# Antibody Fv designs against a Sporichthya L,D-transpeptidase

The target is an L,D-transpeptidase from Sporichthya sp., or possibly one domain of it.

Target sequence: MTQSGRLTKATMKRMQKNNAVACDDRPVPSHSGKGRRIVMSQGQNWIWLVNADGSVKAQGGIVDNDWLPQDVYYTGAQCGKPARSRYRTDRSGGLQINYFVRFHDCIVGFHEIPVSKRTGRPIHPDYYAGTDLSKSHGCIRMPHPLIKHLYDFAAVRTKVVVT

Starting Fv, with each chain numbered sequentially: VH: QVQLVQSGAEVKKTGSSVKVSCKASGYDFALIGIHWVRQAPGQALEWMGHFFAVFKRSKYNDKFKGRVTLTVDRSMSTAYMELSSLRSEDTAMYYCKTEEYIYEYWGQGTMVTVSS VL: DIVMTQSPDSLAVSLGERATINCKSSQSYLNSNNNYLQITWYQQKPGQPPKLLIYWGSTRASGVPDRFSGSGSGTDFTLTISSLQAEDVAVYYCQNERKGTSTFGQGTKVEIK

This is the structural model for those sequences.
Amino acid sequence: MTQSGRLTKATMKRMQKNNAVACDDRPVPSHSGKGRRIVMSQGQNWIWLVNADGSVKAQGGIVDNDWLPQDVYYTGAQCGKPARSRYRTDRSGGLQINYFVRFHDCIVGFHEIPVSKRTGRPIHPDYYAGTDLSKSHGCIRMPHPLIKHLYDFAAVRTKVVVT
Amino acid sequence: QVQLVQSGAEVKKTGSSVKVSCKASGYDFALIGIHWVRQAPGQALEWMGHFFAVFKRSKYNDKFKGRVTLTVDRSMSTAYMELSSLRSEDTAMYYCKTEEYIYEYWGQGTMVTVSS
Amino acid sequence: DIVMTQSPDSLAVSLGERATINCKSSQSYLNSNNNYLQITWYQQKPGQPPKLLIYWGSTRASGVPDRFSGSGSGTDFTLTISSLQAEDVAVYYCQNERKGTSTFGQGTKVEIK
Repeated sequence: MTQSGRLTKATMKRMQKNNAVACDDRPVPSHSGKGRRIVMSQGQNWIWLVNADGSVKAQGGIVDNDWLPQDVYYTGAQCGKPARSRYRTDRSGGLQINYFVRFHDCIVGFHEIPVSKRTGRPIHPDYYAGTDLSKSHGCIRMPHPLIKHLYDFAAVRTKVVVT
Repeated sequence: QVQLVQSGAEVKKTGSSVKVSCKASGYDFALIGIHWVRQAPGQALEWMGHFFAVFKRSKYNDKFKGRVTLTVDRSMSTAYMELSSLRSEDTAMYYCKTEEYIYEYWGQGTMVTVSS
Repeated sequence: DIVMTQSPDSLAVSLGERATINCKSSQSYLNSNNNYLQITWYQQKPGQPPKLLIYWGSTRASGVPDRFSGSGSGTDFTLTISSLQAEDVAVYYCQNERKGTSTFGQGTKVEIK
């Protein structure tokens, strides 16, 4: 960390590289149910992929939204749209929005931090994940390594617990 | 490309209500939050409220104390701002605003003039 | 309630010279995740809606010239125009948005000296 108390880019990258069972790992919330599930904490800006036996497949910071009700949801196809989309473009055509996983109201899901097609770079740094530095407009943005784990984890209908 | 087109200018008397529309094209309105911002002539920008249509939830600036109502008709891709019990100090340009990730989209503004 | 206070209220700067606009929030938020206030800067020319310049404190919006930069943290934030151009004559606003509510500063008018 820097002298100012802010995380450096190098420190943030190391934390993200270690987000699957690492020194900054966090316990799964006690009120999140049991069994195979995705657990998302709005208060922590954090997500856990929990295996059926209770072990954690992966965890890490997210950019969430304040408007999503704390409830139980399920991943899956909705409104004639697929459950998951590996490659996606926003309506403007200027952003690549990959590894989309749908879970609510036809259009709410998890996805990778969008990448600008013009610059080839993510729209914000990975270290915004796990903080309130950015706002989401409904979807949950995730750094590349973590969203890849979630995308594979949600290959089948998967419970999503929002706490 | 997202475009927000607002309804035309309004002239209103004190005590009445106004309802300004904001129609979106090029984007599924159901996902985006709609902010309403006003600006009296020669004055600063003033945030009025935010409606998040996906969750049918809103937050308002307490200054308006129940005089403002924000709604969305998802089938028409149109947001509405209704301001009741109009006062002369409500004379302002009213803007709708939304965003898509890093892009911000503003309506052209609707002038509302309130006179007795 | 968070109050956003800009200084100065108006500023006259010669072409090619540096313009500096300050914005101070009445409080800052830090939580266990070391989160900070989100500060947005807008430019507004007469008869036009506001134009996004800087978001997340220091990130320039698409199409915004390099001469615009944002900085600061905690409660103190700055918009800098490194070399003022004629088209930069406008009113500039800082904005804080947190937990679904928003507050604008009172604006800073920038003019050619």

Every structure and binding outcome here is a computed prediction, and none is measured.

## Around the target's Trp67 and Arg91

The first round puts isoleucine in place of heavy Lys59, which is predicted to make a poorer binder than the starting design. Lys59, in CDR-H2, lies against the target's Trp67, and the variant has no reliable docked position. A long, flexible lysine may fit along the indole ring better than a short, branched side chain.

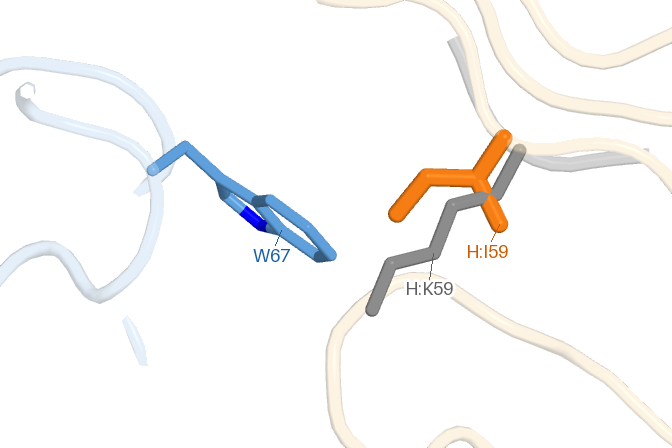
Isoleucine in place of heavy Lys59 near the target's Trp67, with the old side chain gray, the new one orange and target residues blue. Only one of the repeated predictions is pictured each time, with dashes for its possible hydrogen bonds; the text follows the consensus of the predictions, so the two can differ.

With glutamine in place of heavy Asp28, modelled binding rises. The CDR-H1 aspartate has no consistent target contact, while glutamine grazes the target's Arg91 and heavy Glu100 now packs against that arginine too. The longer, neutral side chain may help this edge settle. The swap is carried forward.

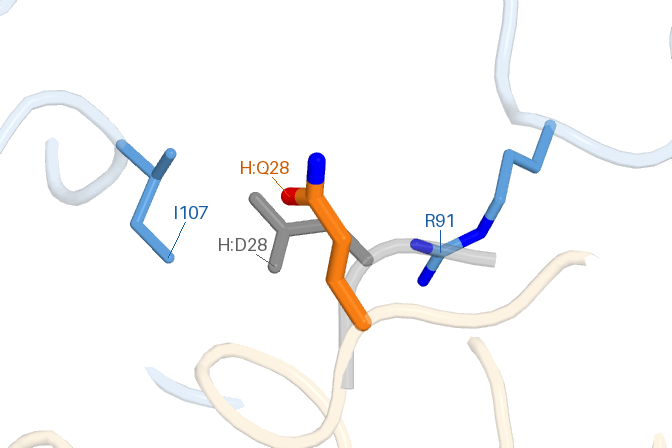
Glutamine in place of heavy Asp28, with the target's Arg91 and Ile107.

Next comes lysine in place of light Gly100, and predicted binding is greatly enhanced. The CDR-L3 glycine only brushes the target's Trp67, whereas lysine rests against both Trp67 and Asp66. Its hydrocarbon stem plausibly suits the ring, and its charge the acidic neighbor. Light Leu37 also gains contact with the target's Tyr128, Thr131 and Leu133, as light Gln38 leaves Leu133. The lysine is kept.

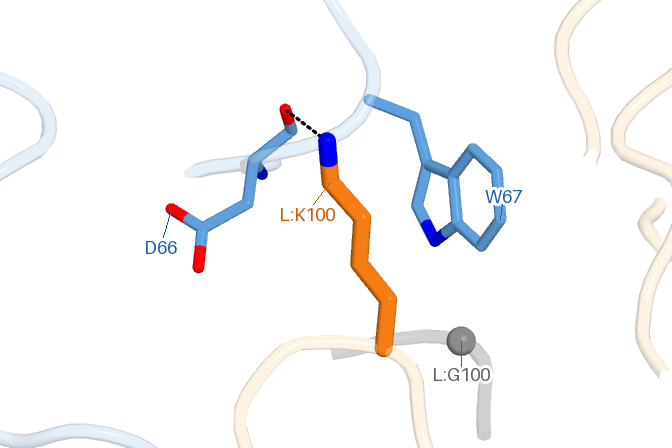
Lysine in place of light Gly100, with the target's Asp66 and Trp67.

Valine in place of heavy Ile32, together with glycine in place of heavy Phe52, is strongly unfavorable for predicted binding. Ile32 contacts the target's His137, and Phe52 its Trp67 and Gly138. The variant cannot be placed with confidence. Both swaps remove nonpolar bulk, but their effects cannot be separated.

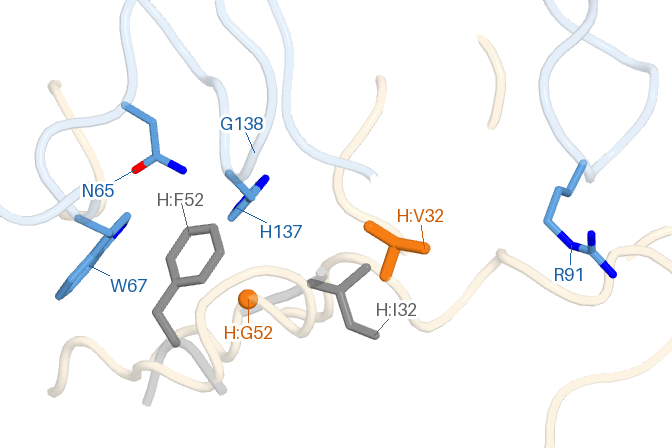
Valine in place of heavy Ile32 and glycine in place of heavy Phe52, with the target's Trp67, His137 and Gly138.

## CDR-H1 and the two CDR3 loops

Carrying serine in place of heavy Leu31, the binder is predicted to fall far short of the best design so far. Leu31 has no persistent target contact at this stage. Serine reaches the target's Ile107, but the binder shifts: heavy Phe52 and Glu99 engage the target's His137, heavy Ile32 leaves it, and heavy Phe52 and Phe55 leave Gly138. Leucine may support the shape of its own loop.

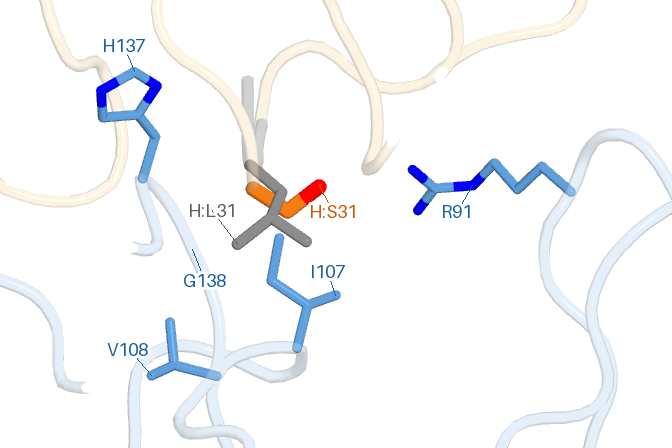
Serine in place of heavy Leu31, with the target's Ile107, His137 and Gly138.

Against the best design so far, valine in place of light Glu97 is predicted to give a much poorer binder. This CDR-L3 glutamate only skims the target's Ser134, so its direct contact hardly explains why the variant lacks a trustworthy pose. Its polar surroundings may disfavor valine.

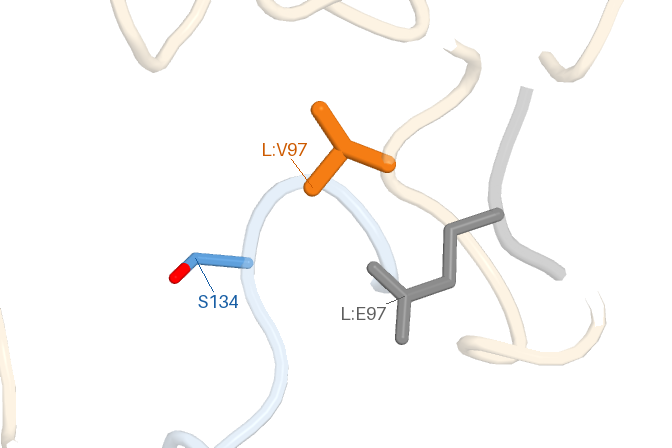
Valine in place of light Glu97, with the target's Ser134.

With aspartate in place of heavy Tyr103, computed binding drops sharply. The CDR-H3 tyrosine leans on the target's Leu95, and the variant finds no dependable pose. A small carboxylate is probably a poor partner for that nonpolar surface.

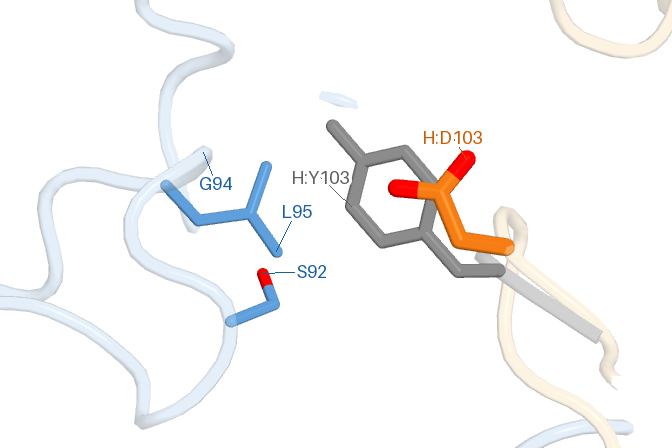
Aspartate in place of heavy Tyr103, laid onto the earlier design's pose, with the target's Ser92, Gly94 and Leu95.

The next round examines glycine in place of heavy Leu31, and predicted binding is diminished. Glycine just grazes the target's Ile107. The binder shifts with the same contact losses as for serine, though heavy Arg57 also reaches the target's Pro69. Both results suggest that leucine's bulk steadies the pose, but the contacts do not clearly explain why glycine costs less.

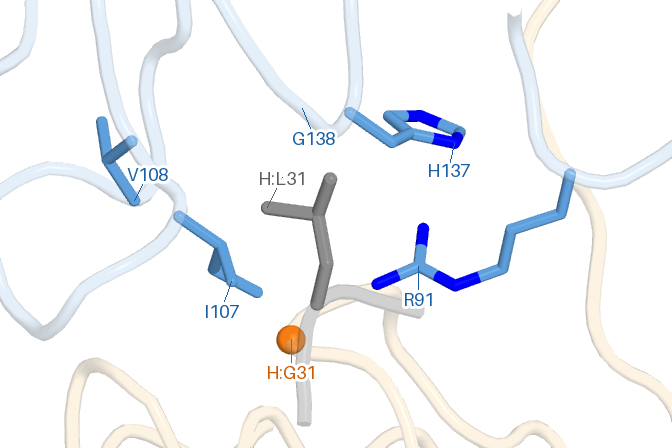
Glycine in place of heavy Leu31, with the target's Ile107, His137 and Gly138.

Valine in place of heavy Ile102 is unfavorable for modelled binding. Either residue touches the target's Ile123, and the losses lie elsewhere. Heavy Arg57 loses its hydrogen bond to the target's Trp67 backbone, heavy Tyr101 leaves Arg141, and light Asn34 leaves Thr131. Isoleucine's extra carbon may help set how the whole Fv sits.

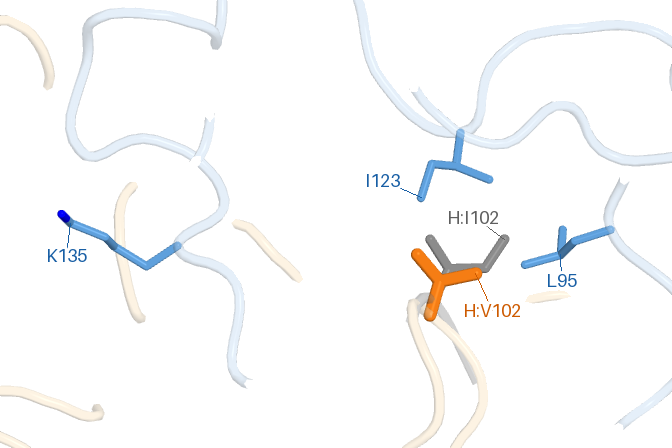
Valine in place of heavy Ile102, with the target's Leu95, Ile123 and Lys135.

A binder with isoleucine in place of heavy Tyr103 is expected to underperform the best design so far by a wide margin. As with aspartate, no credible pose replaces the one with tyrosine on the target's Leu95. Nonpolar character alone seems insufficient, so the ring's reach or flat shape probably matters.

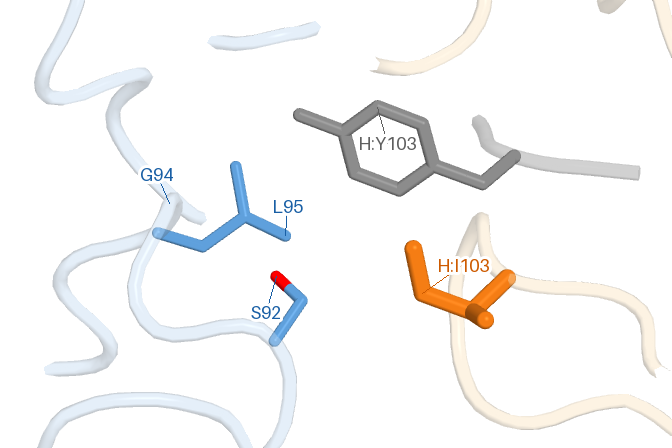
Isoleucine in place of heavy Tyr103, with the target's Ser92, Gly94 and Leu95.

Arginine in place of heavy Tyr101 is predicted to leave a far poorer binder. The tyrosine nestles among the target's Asp90, Leu95, Ile97, His111, Pro114, His137 and Arg141, and hydrogen-bonds to His111. The variant's placement is uncertain. Arginine likely cannot reproduce that fit, and would bring positive charge near the target's Arg141.

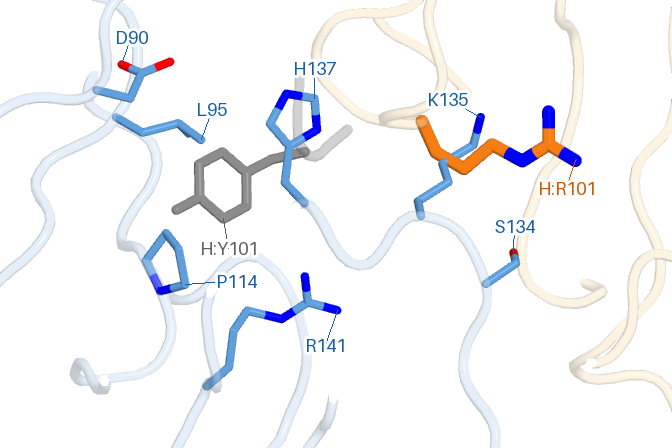
Arginine in place of heavy Tyr101, laid onto the earlier design's pose, with the target's Asp90, Leu95, Pro114, His137 and Arg141.

## The target's Thr131 to His137 stretch and Trp67

With histidine in place of heavy Phe52 and glutamate in place of light Asn34, modelled binding rises. Histidine keeps a ring on the target's Trp67 and trades the Gly138 contact for a hydrogen bond to the His137 backbone, which phenylalanine's side chain cannot make. Glutamate, in CDR-L1, touches the target's Thr131 as asparagine does.

Around them, heavy His50 replaces heavy Ile32 and Tyr101 against the target's His137. Light Leu37 gains a backbone hydrogen bond with the target's Ser134, and light Trp56 reaches Lys135. Neither swap is tested alone, so the gain belongs to the pair, and both are carried forward.

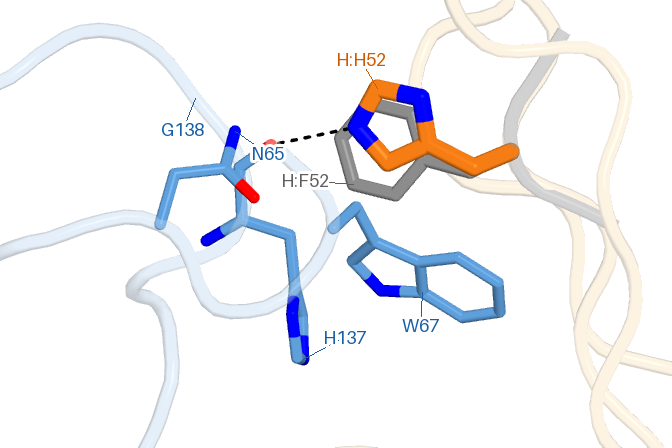
Histidine in place of heavy Phe52, with the target's Trp67, His137 and Gly138.

Leucine in place of heavy Arg57 is examined alongside serine in place of heavy Glu99, and predicted binding is greatly diminished. Arg57 lies on the target's Trp67, and Glu99 forms a salt bridge with its Lys135. The variant does not dock convincingly, and either loss could be responsible.

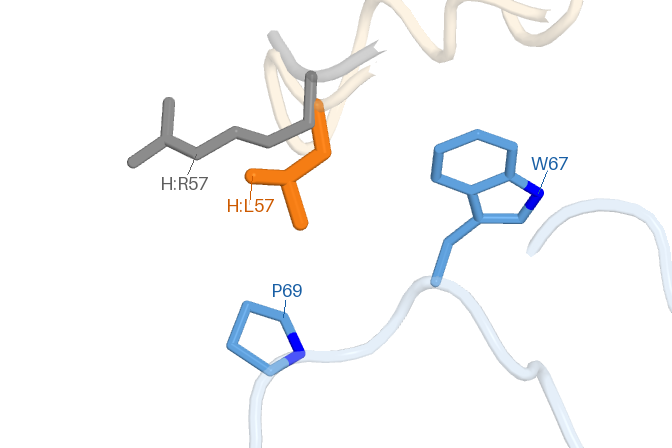
Leucine in place of heavy Arg57, with the target's Trp67 and Pro69.

Methionine in place of light Leu37 is highly unfavorable for computed binding. This CDR-L1 leucine fits against the target's Tyr128, Thr131 and Leu133, while its backbone hydrogen-bonds to Ser134. Methionine holds no lasting contact, and light Tyr55 and Trp56 lose contacts along the same target loop. The site appears to need leucine's compact, branched shape.

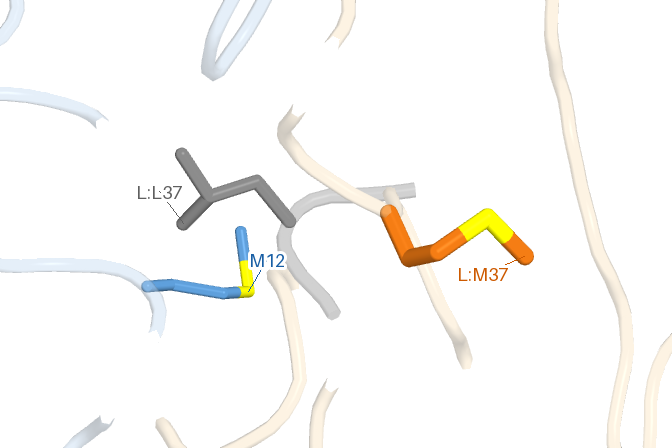
Methionine in place of light Leu37, with the old binder laid onto the new pose and the target's Met12 drawn.

Carrying asparagine in place of light Gln38, the binder is predicted to trail the best design so far. Both residues hydrogen-bond to the target's Asp132 backbone. However, light Leu37 loses its backbone-to-backbone bond with the target's Ser134, even as light Leu52 reaches Lys135. The shorter amide may pull CDR-L1 out of alignment.

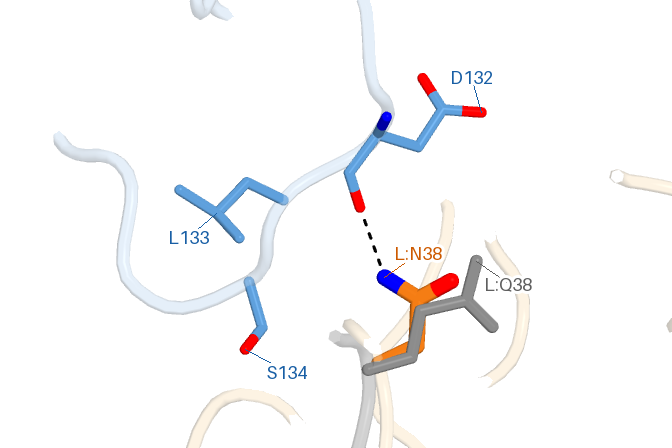
Asparagine in place of light Gln38, with the target's Asp132, Leu133 and Ser134.

Tyrosine in place of heavy Ser58 is predicted to make a much poorer binder. Serine has only glancing contact with the target's Trp67, and the variant has no well-defined pose. A large ring may crowd CDR-H2, though the contacts do not establish this.

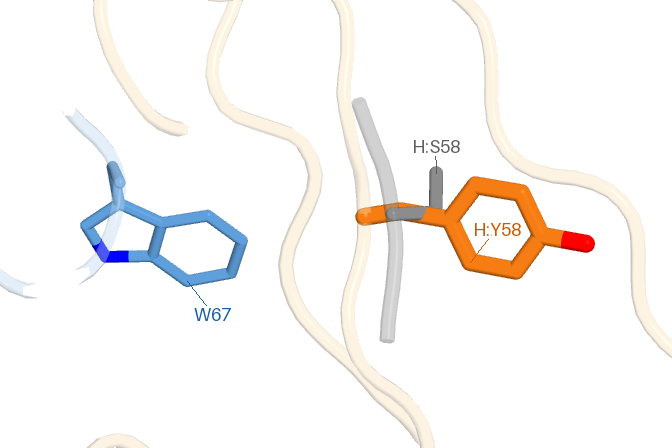
Tyrosine in place of heavy Ser58, with the target's Trp67.

With aspartate in place of light Tyr55 and methionine in place of light Lys100, modelled binding drops steeply. At framework position 55, packing against the target's Lys135 becomes a salt bridge, while methionine still touches the target's Asp66 and Trp67. But the binder shifts, heavy Glu99 loses its own bridge to Lys135, and heavy His50 and His52 lose their His137 contacts. The new bridge may simply displace the old one, although neither swap can be singled out.

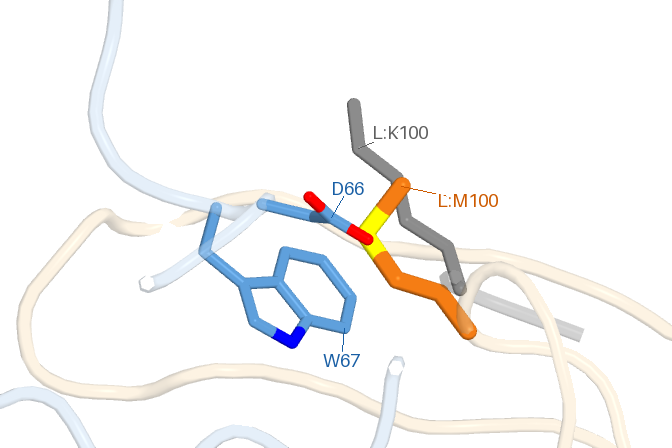
Methionine in place of light Lys100, with the target's Asp66 and Trp67.

## The best design overall

The best design carries heavy Gln28 and His52 with light Glu34 and Lys100. It has a confidently modelled interface and is predicted to bind far better than the starting Fv.

Final sequence: VH: QVQLVQSGAEVKKTGSSVKVSCKASGYQFALIGIHWVRQAPGQALEWMGHFHAVFKRSKYNDKFKGRVTLTVDRSMSTAYMELSSLRSEDTAMYYCKTEEYIYEYWGQGTMVTVSS VL: DIVMTQSPDSLAVSLGERATINCKSSQSYLNSNENYLQITWYQQKPGQPPKLLIYWGSTRASGVPDRFSGSGSGTDFTLTISSLQAEDVAVYYCQNERKKTSTFGQGTKVEIK

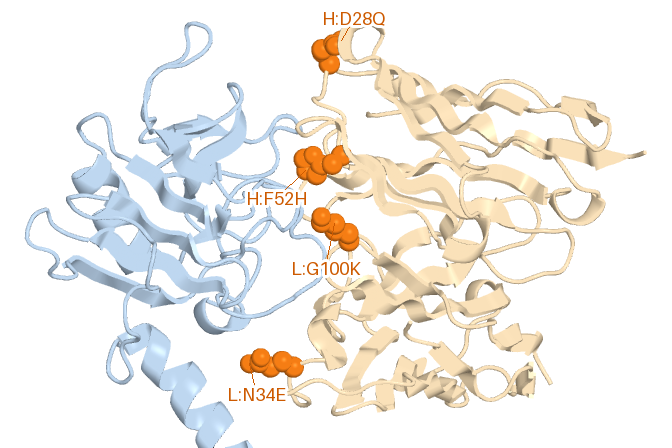
The whole final complex, with the target pale blue, the binder pale orange and side chains that differ from the start as orange spheres.

## What this target wants

Around the target's Trp67, the predictions favor rings and long side chains: heavy His50, His52, Phe55, Arg57 and Lys59, with lysine at light 100 also reaching Asp66. Near the target's Arg91, they prefer glutamine to aspartate at heavy 28.

In CDR-H3, they favor tyrosine at 101 against the target's Leu95, Ile97, His111 and Pro114, isoleucine at 102 against Ile123, and tyrosine at 103 against Leu95.

Along the target's Thr131 to His137 stretch, they favor leucine at light 37 and glutamine at light 38, with light Trp56 packed alongside. Charges are complementary there in the best model: heavy Glu99 and Glu104 pair with the target's Lys135, and light Arg98 and Lys99 with its Asp132.

The predictions argue against replacing the CDR-H3 tyrosines, shortening heavy Ile102 or light Gln38, and treating nonpolar residues as interchangeable. They also favor keeping heavy Leu31, heavy Ser58 and light Glu97, whose replacement is costly despite little direct contact when tested.